# Tuning a nanobody against a coiled-coil protein

The target was a coiled coil domain-containing protein from Candidatus Accumulibacter aalborgensis, and the binder was a nanobody, numbered here sequentially along its chain. All structures and outcomes are model predictions, untested by experiment.

Target: MSTRRDEYIEKMKLQLDDVNAKMSALEAKAQEAKAGAHEKYQAEMAKLREQSQLAIAKLDELRAAGEDSWETMVAEMEKLRDAFIRSFHYFKSQI

Starting design: QVQLQESGGGLVQAGGSLRLSCAASGTIVSINTSGWYRQAPGKERELVAGIYIYGLTYYADSVKGRFTISRDNAKNTVYLQMNSLKPEDTAVYYCAVGKGITGRSERDFDYWGQGTQVTVSS

Computed backbone of the complex, before any changes:
């Protein structure tokens, strides 16, 4: 039987998996940029990769936490997820 | 299907170094997370080090500062550089990779190597 913790972790993992699966297509579009925009777009891709890694690492830290302590990490987890996902959609809309 | 082949294990004196390699072959799908685990006789298998899809690494406390995980995506190969080896590092070392983005838990890894023995003598 699934717990609230198990359900939260699975939902968060699915959200991160979904956006990360789309990162290759975004990088391909960024590579098609004219020379004048190329450095800017590669910097944005690097920022997105770092944001993704921070969210992934926080999720794994939350998964490693015990049943009695995982909820204390939810606020930061959601902040990192939101920063990554919002940055992804914003950059995708600009290119 | 992915096949993993570990190499680089062996016998070494305390204080020495070894570099483990793990080459992936076969029908390659997206490999997003990679790691090294170890199991000493009579103990549960434990995480040693991992590397996420974009290169962020993490380590067991017992190996921090001594071991370095790295990856060469062009060769589909993951490495573990082991320095300042201690007798307590003696174990069978397993390479593991997964299609998902998460790590640290054995469930995150879909494919496992057969292991390579590392023995550190005093």

The nanobody sat against the target's helices using two loops. In CDR2, Y52 hydrogen-bonded to target D60, Y54 lay against target M23, R49, S52 and Q53, and the backbone of G55 and L56 bonded to target Q53. In CDR3, I101 and T102 covered a patch including target K13, D17 and N20, while G103 and R104 met target D60. Binder D108 formed a salt bridge with target R63 but lay near the like-charged D60.

Each step altered the parent, the best design so far, and was compared with it.

## Step 1: Y to I at position 52, Y to F at 54, G to V at 103

These swaps produced far looser predicted binding, with no reliable pose. Isoleucine could not repeat the side-chain hydrogen bond from binder Y52 to target D60, and valine may have crowded the backbone where G103 also bonded to D60. The individual effects could not be separated.

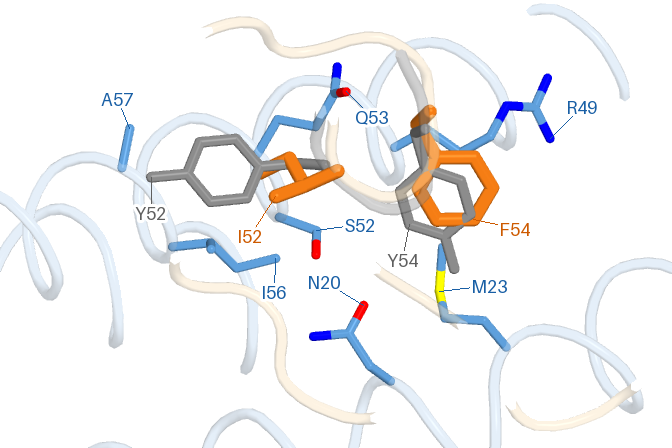
Binder F54 and I52 are laid onto the parent's pose near target M23, Q53 and I56, with old side chains gray, new ones orange and target residues blue. In every panel, a dashed line is a polar contact in that particular model; the text goes by what most predictions agree on, which may be fewer bonds.

## Step 2: L to I at position 56

Per the model, this swap probably lowered affinity sharply, and the binder found no settled position. Binder L56 had rested on target Q53 and bonded to it through the backbone. Isoleucine is the same size but branches at the beta carbon, next to the backbone, which may have disturbed that bond.

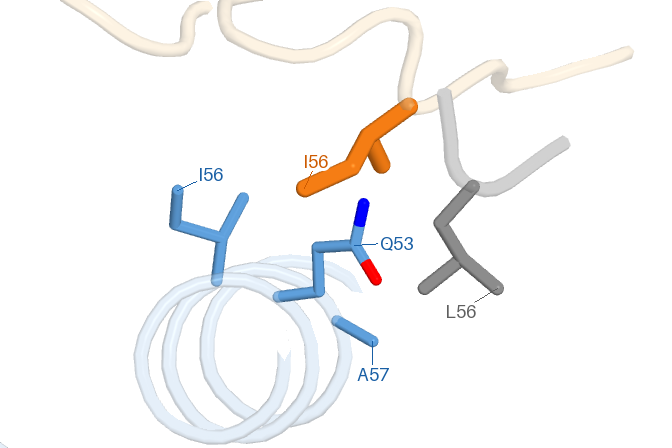
The L to I swap at binder position 56 is shown with target Q53, I56 and A57.

## Step 3: L to V at position 56, I to F at 101, T to V at 102

Following these swaps, the complex showed severely impaired predicted binding and no dependable pose. Valine again put a beta branch beside target Q53, although the CDR3 swaps, at positions that had touched target D17 and K13, might also have contributed.

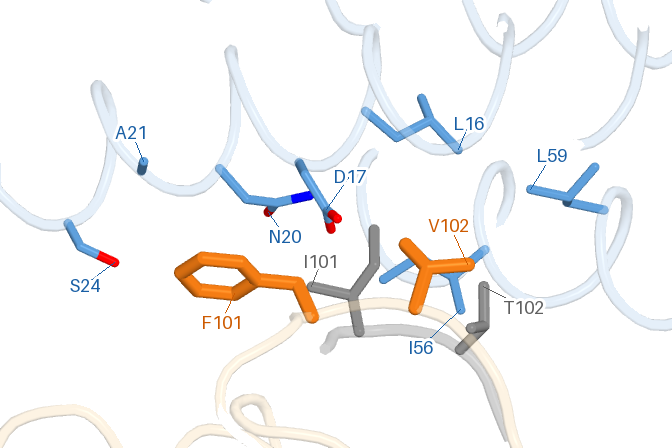
Binder V102 and F101 appear with target L16, D17, N20 and L59.

## Step 4: I to F at position 101, T to I at 102, G to F at 103

This combination appeared highly detrimental to modelled binding, and its placement was uncertain. All three side chains became bulkier and more hydrophobic, perhaps too much so for a loop running close to target K13, D17 and D60.

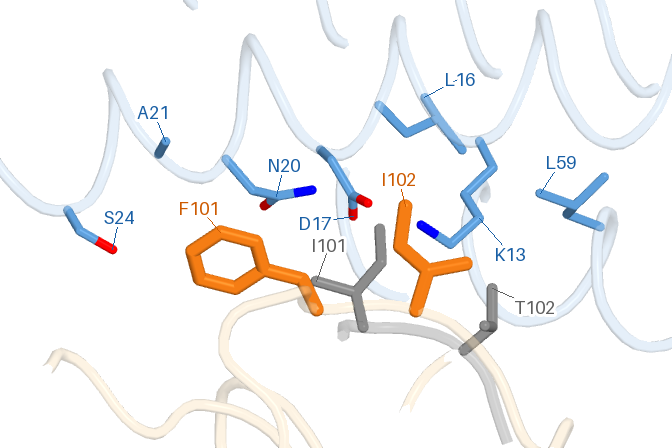
Binder F101 and I102 are drawn with target K13, D17, N20 and L59.

## Step 5: Y to R at position 52, L to P at 56, D to Y at 108

The substitutions greatly reduced predicted affinity and shifted the pose. Binder R52 gained a salt bridge to target D60, and Y108 bonded to target E10 while abandoning R63. However, P56, which lacks a backbone NH, lost the bond to target Q53, and G103 lost its bond to D60. The new contacts apparently did not compensate.

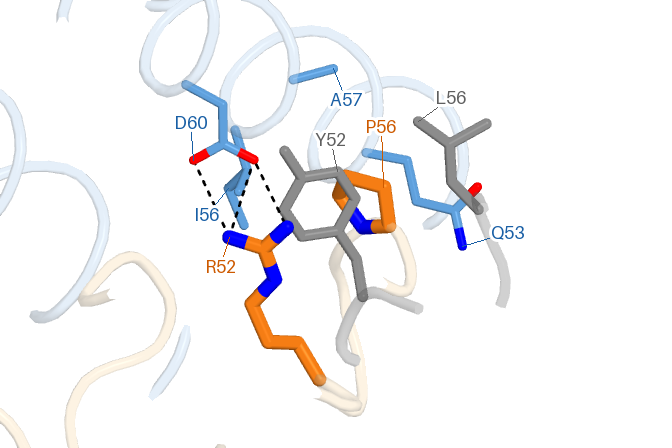
Binder R52 and P56 are shown with target Q53, I56, A57 and D60.

## Step 6: Y to Q at position 54, I to M at 101

Compared with the parent, this pair gave much weaker computed binding and no trustworthy pose. Flexible chains replaced the binder's ring against target M23 and its compact side chain against target L16 and I56, possibly loosening both loops.

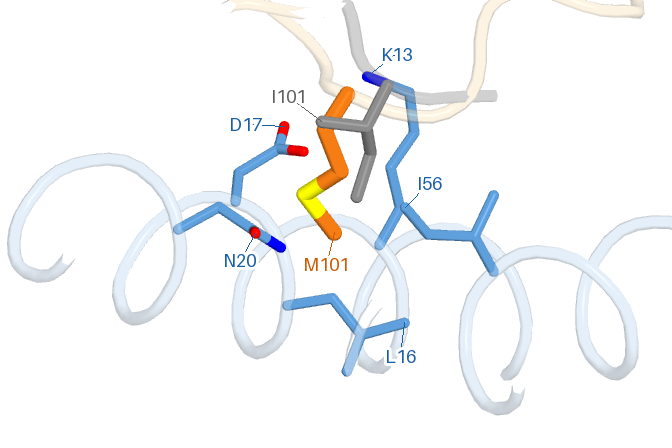
The I to M swap at binder position 101 appears with target L16, D17, N20 and I56.

## Step 7: L to E at position 56, R to F at 104, D to S at 108

According to the model, these swaps probably cut affinity steeply, leaving the pose unresolved. They put a charge beside target Q53, removed a positive charge near target D60 and gave up the salt bridge to target R63. Any of these could have mattered.

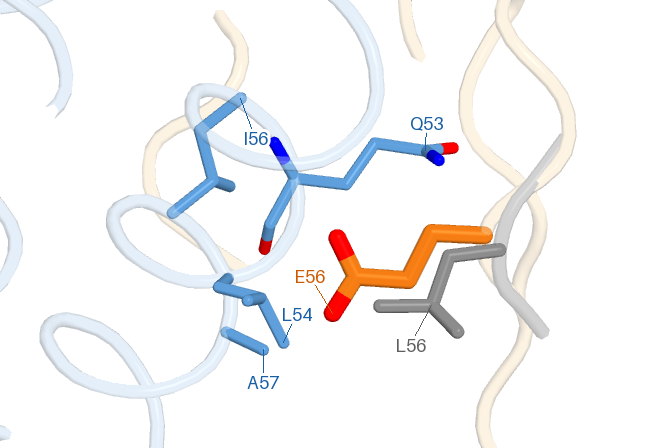
Binder E56 is laid onto the parent's pose beside target Q53, L54, I56 and A57.

## Step 8: Y to W at position 54, G to S at 103

After these swaps, predicted binding was badly impaired and no convincing complex emerged. Tryptophan may have been too large for the space between target M23 and Q53, or serine may have restricted the binder's backbone near target D60.

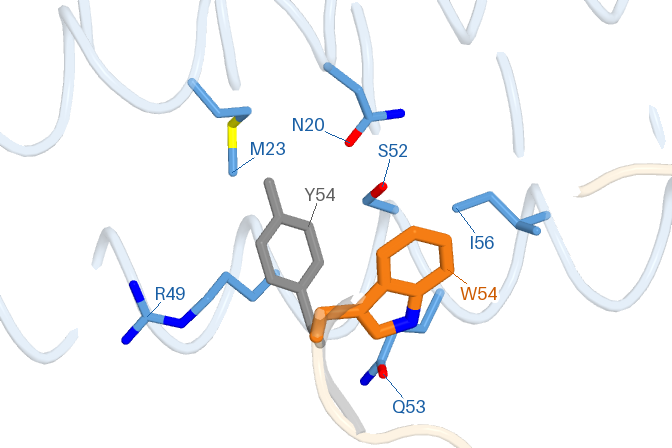
Binder W54 is laid onto the parent's pose among target M23, R49, S52 and Q53.

## Step 9: I to F at position 101, T to V at 102

This pair appeared beneficial to predicted binding, and the variant became the parent. Binder F101 kept target D17 and N20, left L16 and I56, and reached A21, whose small side chain plausibly left room for a ring. Binder V102 stayed on target K13 and D60 but lost L59. Step 3 had differed only by valine at binder position 56, which implicated that residue in the earlier loss.

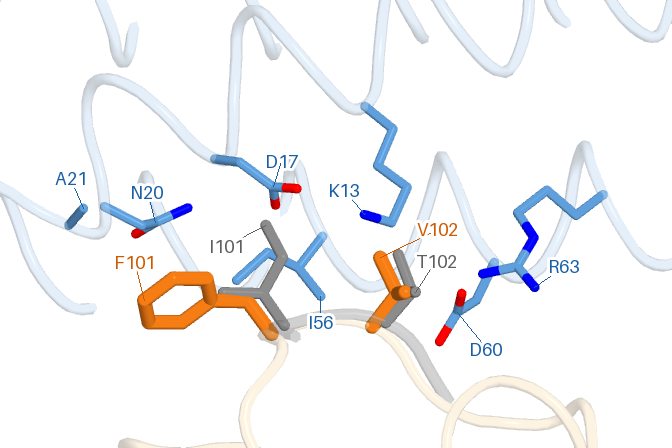
Binder F101 and V102 are drawn with target K13, D17, N20, A21 and D60.

## Step 10: V to T at position 102

The substitution enhanced predicted affinity and was carried forward. Threonine resembles valine in shape but replaces a methyl with a hydroxyl. Where binder V102 had only packed, T102 hydrogen-bonded to target D17, made backbone bonds to D17 and R63, and touched I56. With threonine restored, F101 was the only change from the start, so the ring could be credited with a gain of its own.

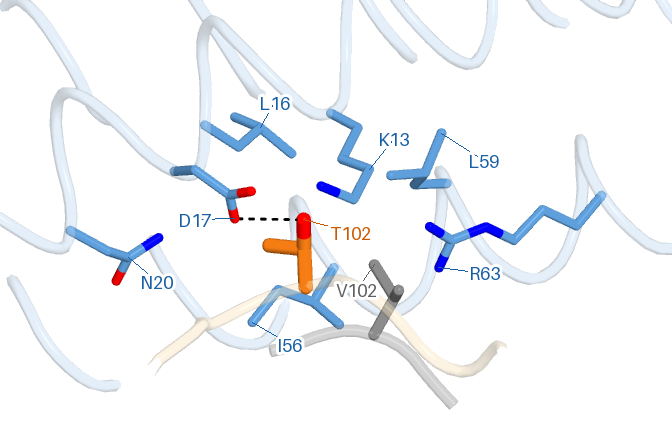
The V to T swap at binder position 102 is shown with target K13, D17, I56 and R63.

## Step 11: I to T at position 28, G to S at 100, F to Y at 101

Together these swaps produced tighter predicted binding, and all three entered the parent. Binder S100 bonded to target D17, where glycine had made no lasting contact. Y101 kept the ring against target D17, N20 and A21, and added hydrogen bonds to S24 and, through its backbone, D17. Position 28, in CDR1, had no persistent target contact before or after. The new hydroxyls at 100 and 101 were the likeliest contributors, though neither was tested alone.

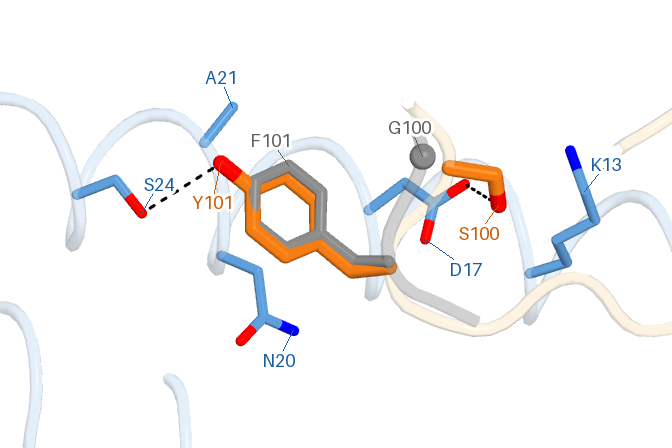
Binder Y101 and S100 appear with target D17, N20, A21 and S24.

## Step 12: Y to M at position 54

Per the model, this swap probably left affinity about the same, so the parent stayed. Binder M54 kept target M23 and R49, reached I56 and made a backbone bond to Q53. Meanwhile, binder L56 lost its bond to Q53 and Y101 lost its bond to target S24. Gains and losses seemed to balance.

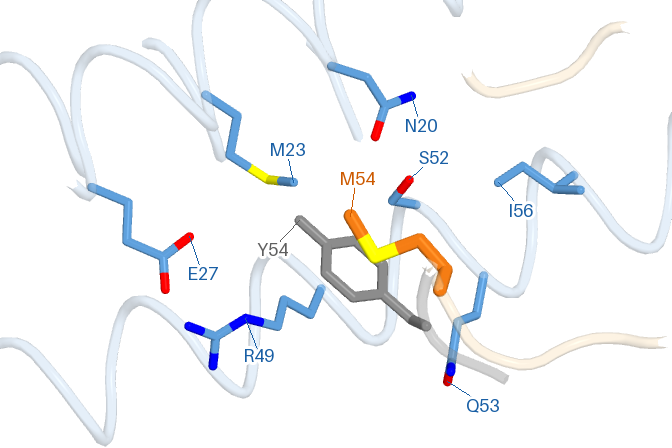
The Y to M swap at binder position 54 is drawn with target M23, R49, Q53 and I56.

## Step 13: R to N at position 107

Following this swap, predicted binding was essentially unchanged, and arginine was retained. Binder R107 had formed a salt bridge with target E10, whereas asparagine made no sustained contact. The bridge probably added little, as is common for charge pairs exposed to water.

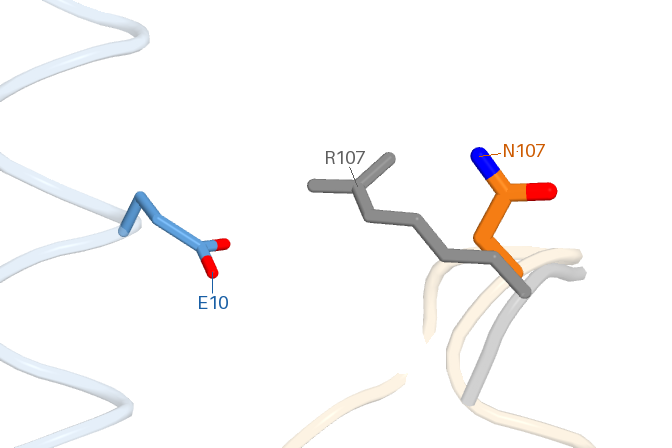
The R to N swap at binder position 107 is shown with target E10.

## Step 14: Y to Q at position 54, Y to H at 101

These swaps appeared detrimental to computed binding and were dropped. Binder Q54 traded its packing around target M23 for hydrogen bonds to N20 and S52, and binder L56 lost its bond to target Q53. H101 kept the bonds to target D17 and S24 but no longer packed against D17. Reduced packing at either position may have been the cost.

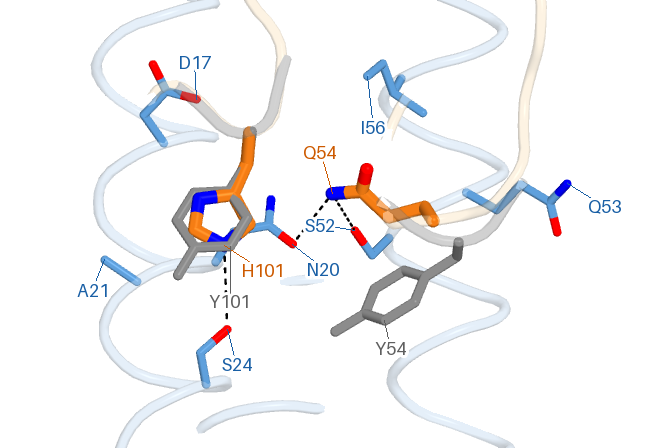
Binder H101 and Q54 appear with target D17, N20, S24 and S52.

## Step 15: Y to I at position 101

The substitution strongly reduced predicted affinity. Isoleucine still touched target D17, N20 and A21 but could not bond to S24, and binder Y54 slipped off target M23. Since phenylalanine had also outperformed isoleucine, the ring itself probably mattered.

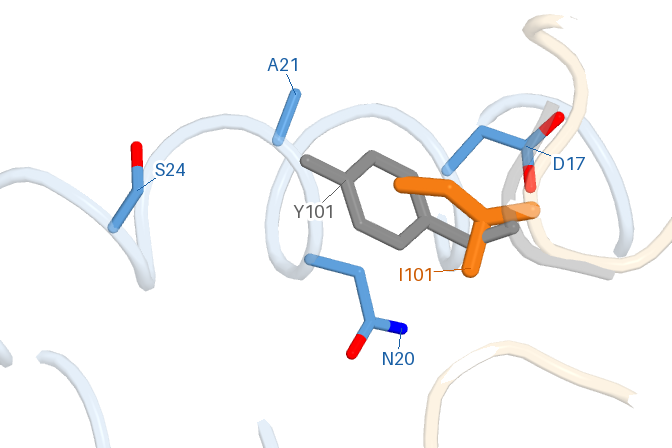
The Y to I swap at binder position 101 is drawn with target D17, N20, A21 and S24.

## Step 16: S to G at position 100, Y to F at 101, T to V at 102

Relative to the parent, these swaps gave far looser predicted binding and no reliable pose. They stripped the hydroxyls that had bonded to target D17 and S24. Yet the same loop had docked in step 9, in a design differing only at binder position 28, so the contacts did not fully explain the collapse.

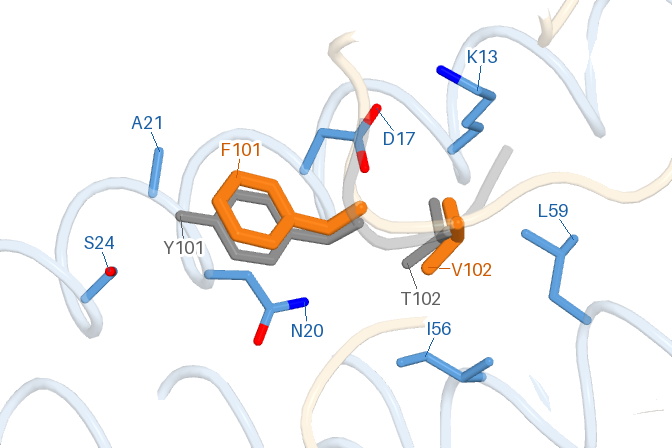
Binder V102 and F101 are shown with target K13, D17, N20 and S24.

## Step 17: Y to R at position 54, D to E at 108

The model suggested that this pair lowered affinity. Binder R54 gained a salt bridge to target E27 and bonds to N20 and S24, but lay near the positive R49. Binder E108 kept the bridge that D108 had by then formed with target K13, but approached the negative E10. Repulsion at either site may have outweighed the gains.

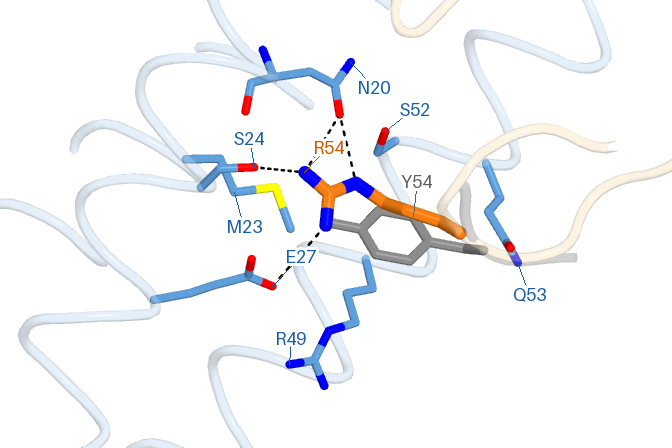
The Y to R swap at binder position 54 appears with target N20, S24, E27 and R49.

## Step 18: S to N at position 100, Y to R at 101

Following these swaps, modelled binding was greatly impaired and the pose was uncertain. Arginine might seem a good partner for target D17, but it displaced the binder's ring over N20 and A21, while the larger asparagine may have fitted poorly where serine had bonded to D17.

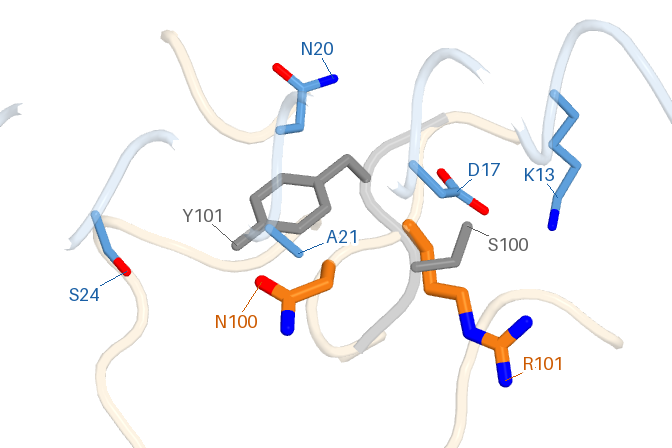
Binder R101 and N100 are drawn with target D17, N20, A21 and S24.

## The resulting design

The best design came from step 11 and differed from the start by T28, S100 and Y101. It was predicted to bind far better, with a confidently modelled interface.

Final design: QVQLQESGGGLVQAGGSLRLSCAASGTTVSINTSGWYRQAPGKERELVAGIYIYGLTYYADSVKGRFTISRDNAKNTVYLQMNSLKPEDTAVYYCAVGKSYTGRSERDFDYWGQGTQVTVSS

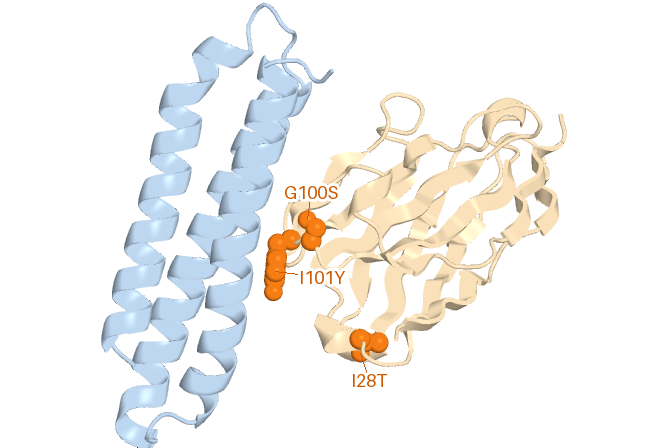
The whole final complex shows the target in pale blue, the binder in pale orange and side chains changed from the start as orange spheres.

## What this target wants

The predictions favored a CDR3 centered on target D17: serine at binder position 100, threonine at 102, and between them an aromatic ring over target N20 and A21, with tyrosine also reaching S24. In CDR2, they favored leucine at 56, with its backbone bonded to target Q53, and tyrosine or methionine at 54, packed against target M23 and R49.

Binder Y52 and R104 at target D60, D108 at target K13 and the flexible G103 were also retained, though none was tested alone. The salt bridge from binder R107 seemed dispensable. The predictions argued against beta-branched residues at binder position 56, removing the CDR3 hydroxyls or ring, and gaining polar contacts at the price of lost packing or nearby like charges.